User: The target is ribosomal protein S6 from Wallemia, and the binder is an antibody Fv.

Target sequence: MSYDAISIIACFFQGQIKMPLYNILCVAAHYPEIAPIRELLKTTTQIINNGGGLIKNVDYWGTQTLPNKMIRHQQIYDKGDYVHMSFLASPPLLKNVNNLLKLDPRVIRWQTTKEKM

Starting design: VH: QVQLVQSGAEVKKPGSSVKVSCKASGGTTRPSIVHWVRQAPGQGLEWMGEIIPQSGKADYNQRFKGRVTITADESTSTAYMELSSLRSEDTAVYYCARSVSAGFGSVIDIWGQGTLVTVSS VL: DIVMTQTPLSLSVTPGQPASISCRSSQSVRDLFGDPNLHWYLQKPGQSPQLLIYEASNRFSGVPDRFSGSGSGTDFTLKISRVEAEDVGVYYCMQVWRNQYTFGQGTKLEIK

How does this design sit on the target?

Model: All structures and binding effects described here are computed, not measured. Numbering is sequential along each chain. Binder residues carry HC (heavy chain) or LC (light chain), and all others are the target's.

HC Glu50 and HC Asp59 form salt bridges with target Lys56. Nearby, HC Pro31, HC Ile33, HC Ile52 and HC Lys57 cover a hydrophobic patch that includes Leu21, Leu54 and Leu88. HC Ser101 hydrogen-bonds to Asn49 and the Ile55 backbone. HC Phe104 and LC Phe33 lie against the helix bearing Arg38 and Leu41, while LC Leu32 meets Ile34 and Tyr60.

User: What happens with HC G103Y and LC L32S?

Model: The modelled interface improves, making this candidate the best design so far. In CDR-H3, the glycine only grazes Thr45 and Asn49, whereas HC Tyr103 rests against Lys42 and Gln46 and hydrogen-bonds through its backbone to Thr45. In CDR-L1, serine gives up the leucine's packing. HC Arg30 also gains hydrogen bonds to Asn49 and the Gly53 backbone. Better coverage of the helix may outweigh the loss, but neither mutation can be credited alone.

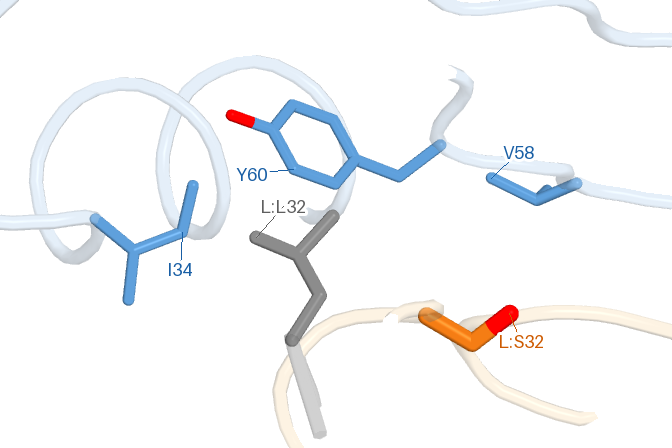
LC L32S near target Ile34, Val58 and Tyr60, with the old side chain gray, the new one orange and target residues blue. Here and below, any dashes link polar atoms that lie close in one sampled model; the text follows the consensus of the predictions, so the two can differ.

User: What about HC S55D with LC V96E?

Model: This candidate ranks about the same and is not kept. HC Asp55 makes fuller contact with Met117 than the serine does. In CDR-L3, LC Glu96 turns a faint contact with Asn57 into a hydrogen bond, but lies near target Asp59, where repulsion may cancel the gain.

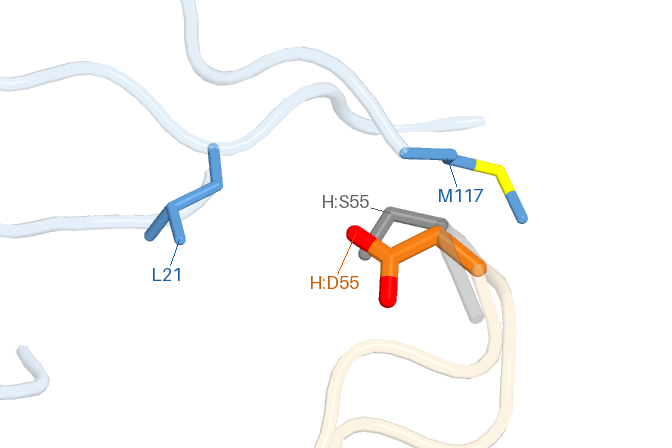
HC S55D beside target Leu21 and Met117.

User: And HC E50W with LC F33Y?

Model: The candidate ranks far lower. It cannot be placed reliably on the target, so its contacts are unknown. Tryptophan removes a charge that pairs with Lys56, and tyrosine adds a hydroxyl to a ring sitting among Ile34, Arg38, Leu41 and Tyr60. Either could be responsible.

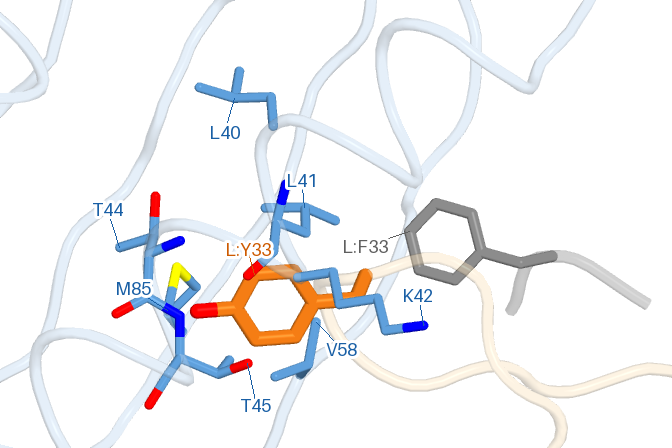
LC F33Y laid onto the earlier design's pose, near target Leu41, Thr45 and Val58.

User: How do HC I33W and HC S55K fare?

Model: The modelled interface deteriorates sharply. HC Trp33 keeps the isoleucine's contacts with Leu54 and Lys56 and adds Leu21, while HC Lys55 reaches Leu21 and Met117. However, the binder moves, separating HC Pro31 from Leu54 and HC Ile52 from Lys56. The larger side chains may crowd this patch.

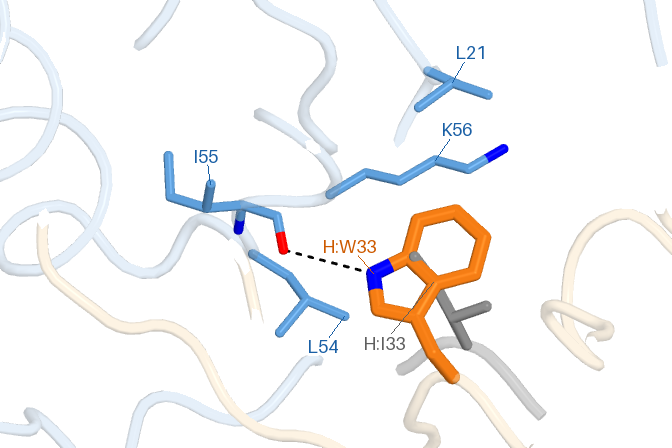
HC I33W beside target Leu21, Leu54 and Lys56.

User: What does HC K57R do?

Model: It is predicted to boost binding and is carried forward. Like the lysine, this CDR-H2 arginine lies against Leu21, but it also forms a salt bridge with Glu115. Its longer reach and broad charged group probably allow that pairing, which seems to outweigh its closeness to the positive Lys56.

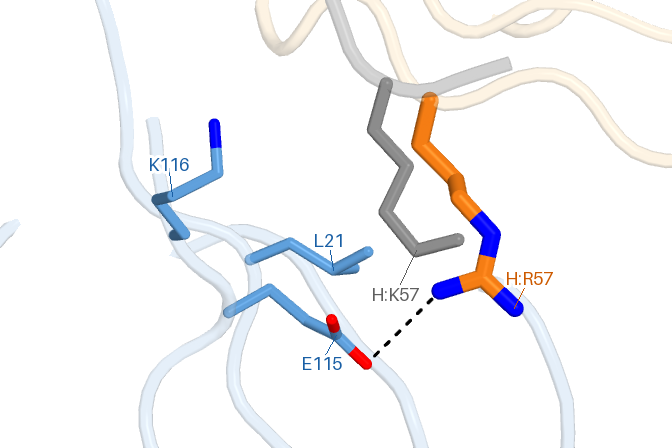
HC K57R with target Leu21, Glu115 and Lys116.

User: What comes of HC S101W with LC F33L?

Model: The candidate ranks higher and becomes the best design so far. HC Trp101 trades the serine's hydrogen bond to the Ile55 backbone for packing across Thr45, Ile55 and Val58, a largely nonpolar surface that should suit an indole ring. LC Leu33 keeps Ile34 and Tyr60 but lets go of Leu41 and Arg38. As the binder resettles, CDR-H2 gains contacts with Leu54, Lys56 and Leu88, while HC Tyr103 loosens from the helix. The two mutations' shares cannot be separated here.

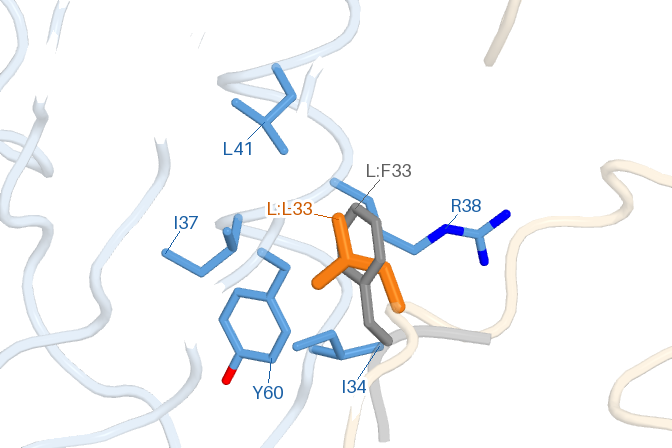
LC F33L among target Ile34, Arg38, Leu41 and Tyr60.

User: How about HC Q54V with HC W101Q?

Model: Together they are predicted to diminish binding greatly. HC Val54 loses the glutamine's main-chain hydrogen bond with Met19 and only brushes Leu88. HC Gln101 bonds to the Ile55 backbone but gives up Thr45 and Val58. The binder also shifts out of its recent CDR-H2 contacts, so several losses may contribute.

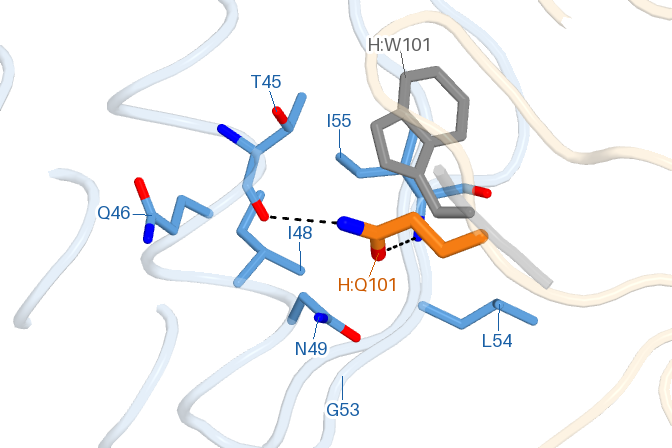
HC W101Q near target Thr45, Asn49 and Ile55.

User: What is the effect of HC R57L?

Model: The modelled interface deteriorates severely. Leucine cannot form the Glu115 salt bridge, and in the altered pose it meets target Pro32 instead of Leu21 and Lys56. Neighbouring contacts with Leu54 and Leu88 also go, suggesting that the arginine helps position the loop.

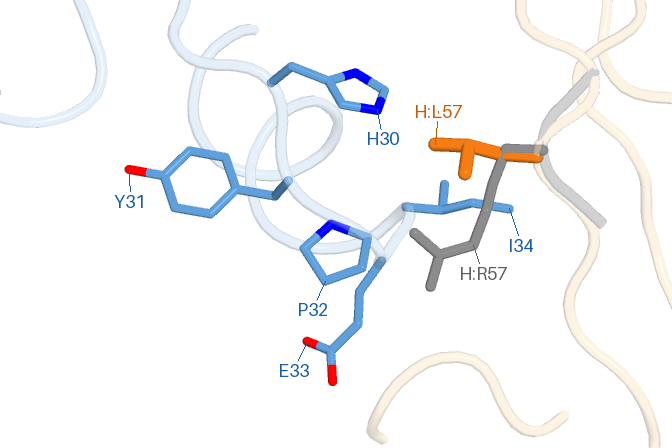
HC R57L with the old binder laid onto the new pose, near target Tyr31, Pro32 and Glu33.

User: And HC R57L combined with HC W101Q?

Model: This ranks far lower than the best design so far. HC Leu57 touches Leu21 and Glu115 but offers no charge, and HC Gln101 lies along Asn49, Leu54 and Ile55, away from Val58. HC Tyr103 regains its hold on the helix, apparently too little to replace the salt bridge and the ring.

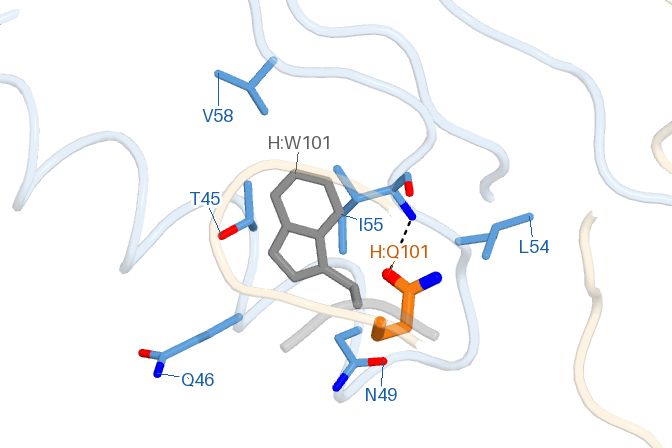
HC W101Q with target Asn49, Leu54, Ile55 and Val58.

User: What do LC R98T and LC N99V do?

Model: They are predicted to diminish binding steeply, and no dependable pose emerges. In the best design so far, LC Arg98 lies against target Asp59, while LC Asn99 hydrogen-bonds to Lys56 and touches Asn57. Losing the charge and the amide plausibly leaves CDR-L3 poorly matched to this polar strand.

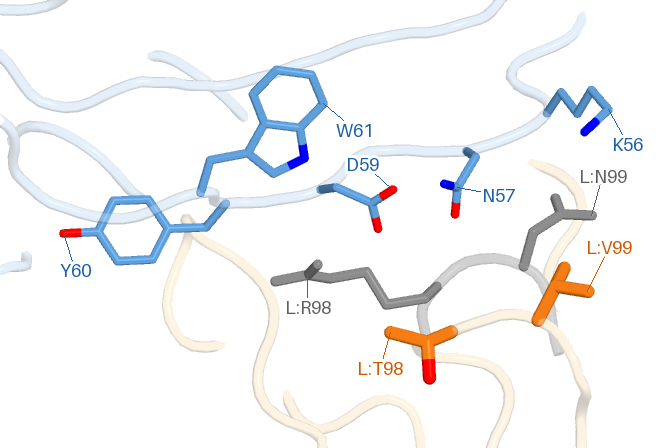
LC R98T and LC N99V laid onto the earlier design's pose, near target Lys56, Asn57 and Asp59.

User: How does HC I52V with HC D59A compare?

Model: It ranks much lower. The shorter HC Val52 keeps Lys56 and Leu88 but no longer reaches Leu54, and alanine removes a salt bridge to Lys56. The binder moves and HC Arg57 finds the Lys116 backbone, but that hydrogen bond does not appear to compensate.

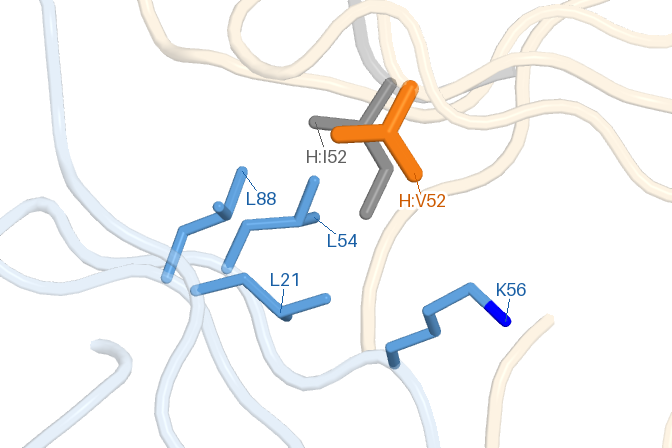
HC I52V among target Leu21, Leu54, Lys56 and Leu88.

User: What about HC W101Q by itself?

Model: The modelled interface deteriorates. Glutamine touches Asn49 and Leu54 and bonds to the Ile55 backbone, replacing the ring's packing on Thr45, Ile55 and Val58 as the pose changes. This single mutation suggests that broad nonpolar contact is worth more here than the hydrogen bond.

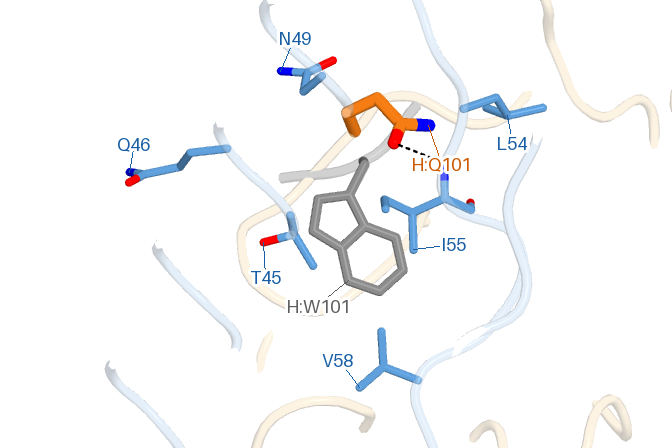
HC W101Q beside target Thr45, Asn49, Ile55 and Val58.

User: What happens with HC Y103R and LC S32A?

Model: The candidate ranks lower. The tyrosine only skims Lys42, Thr45 and Gln46, but arginine finds no lasting contact, perhaps because Lys42 repels it. LC Ala32 sits more closely on Tyr60 than the serine does, yet LC Leu33 loses Ile34 and Tyr60 in the shifted pose.

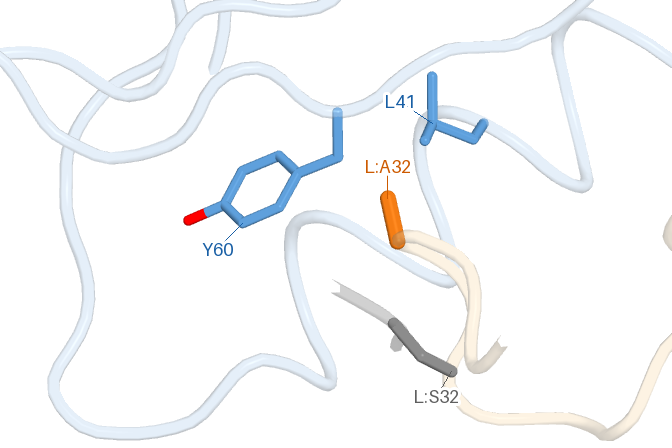
LC S32A with the old binder laid onto the new pose, near target Leu41 and Tyr60.

User: And HC S32Y with HC S55M?

Model: These mutations are predicted to diminish binding substantially. HC Tyr32, like the serine, hardly reaches Leu54. HC Met55 contacts Leu21 and Met117 in place of Leu88, and HC Arg57 comes away from Leu21 and Lys56 as the binder moves. Methionine may compete with the arginine for space.

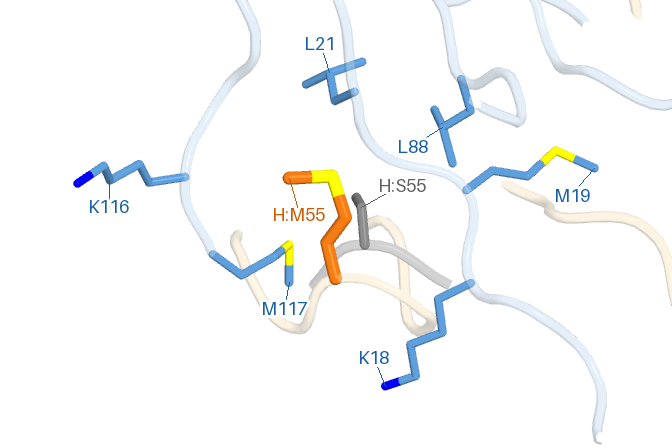
HC S55M near target Leu21, Leu88 and Met117.

User: How does HC A102L fare?

Model: It ranks lower. The alanine's backbone hydrogen-bonds to Gln46, whereas leucine makes no stable target contact. Although its CDR-H3 neighbours gain contacts with Asn57 and Lys42, the bulkier residue may keep this part of the backbone off the helix.

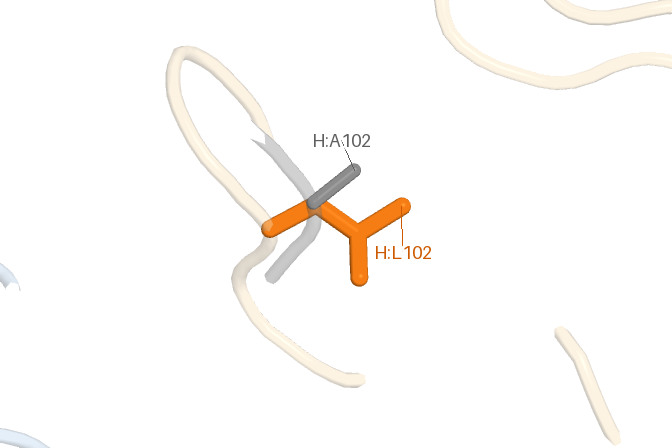
HC A102L, with no target residue close enough to be drawn.

User: What about HC S32Y with HC R57L?

Model: The modelled interface deteriorates. HC Tyr32 again only grazes Leu54, while HC Leu57 keeps Leu21 but loses Lys56 and the Glu115 salt bridge, and the binder shifts. The drop is smaller than with HC R57L alone, which the tyrosine's contacts do not explain.

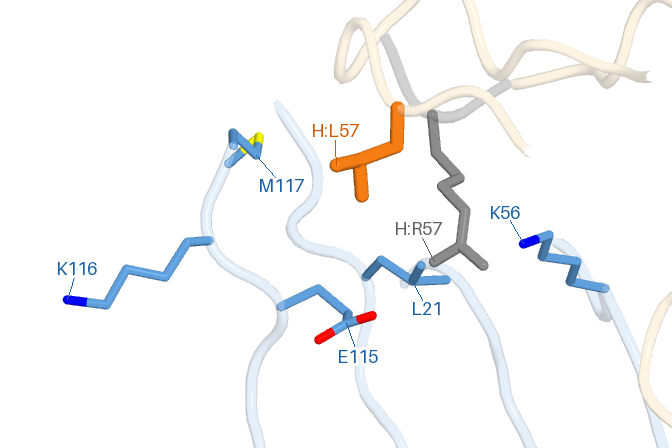
HC R57L beside target Leu21, Lys56 and Glu115.

User: Which design is best overall?

Model: The one carrying HC K57R, HC S101W, HC G103Y, LC L32S and LC F33L. It ranks far higher than the start, and its interface is predicted with confidence.

Final design: VH: QVQLVQSGAEVKKPGSSVKVSCKASGGTTRPSIVHWVRQAPGQGLEWMGEIIPQSGRADYNQRFKGRVTITADESTSTAYMELSSLRSEDTAVYYCARSVWAYFGSVIDIWGQGTLVTVSS VL: DIVMTQTPLSLSVTPGQPASISCRSSQSVRDSLGDPNLHWYLQKPGQSPQLLIYEASNRFSGVPDRFSGSGSGTDFTLKISRVEAEDVGVYYCMQVWRNQYTFGQGTKLEIK

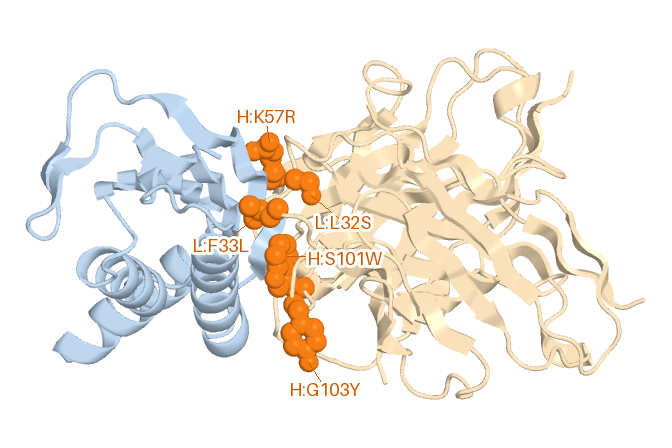
The final complex, with the target pale blue, the binder pale orange and side chains that differ from the start as orange spheres.

User: What does this target want from a binder?

Model: The predictions favor nonpolar packing bordered by matched charges. The clearest preferences are arginine at HC 57, reaching Glu115, and tryptophan at HC 101, covering Thr45, Ile55 and Val58. Alanine is preferred to leucine at HC 102, where the backbone meets Gln46.

Paired mutations suggest, less directly, keeping HC Glu50, HC Asp59 and LC Asn99 as acidic and polar partners for Lys56, LC Arg98 by target Asp59, and HC Ile33 and HC Ile52 on Leu54. The final model also places LC Leu33 on Ile34 and Tyr60, pairs LC Asp35 with Arg38, and has hydrogen bonds from HC Arg30 to Asn49 and from the HC Gln54 backbone to Met19.

The predictions disfavor stripping Lys56 of its partners, removing the charge at HC 57 and, in the combinations tried, adding bulk at HC 33 or HC 55. A new contact seems to help only when it outweighs those it displaces.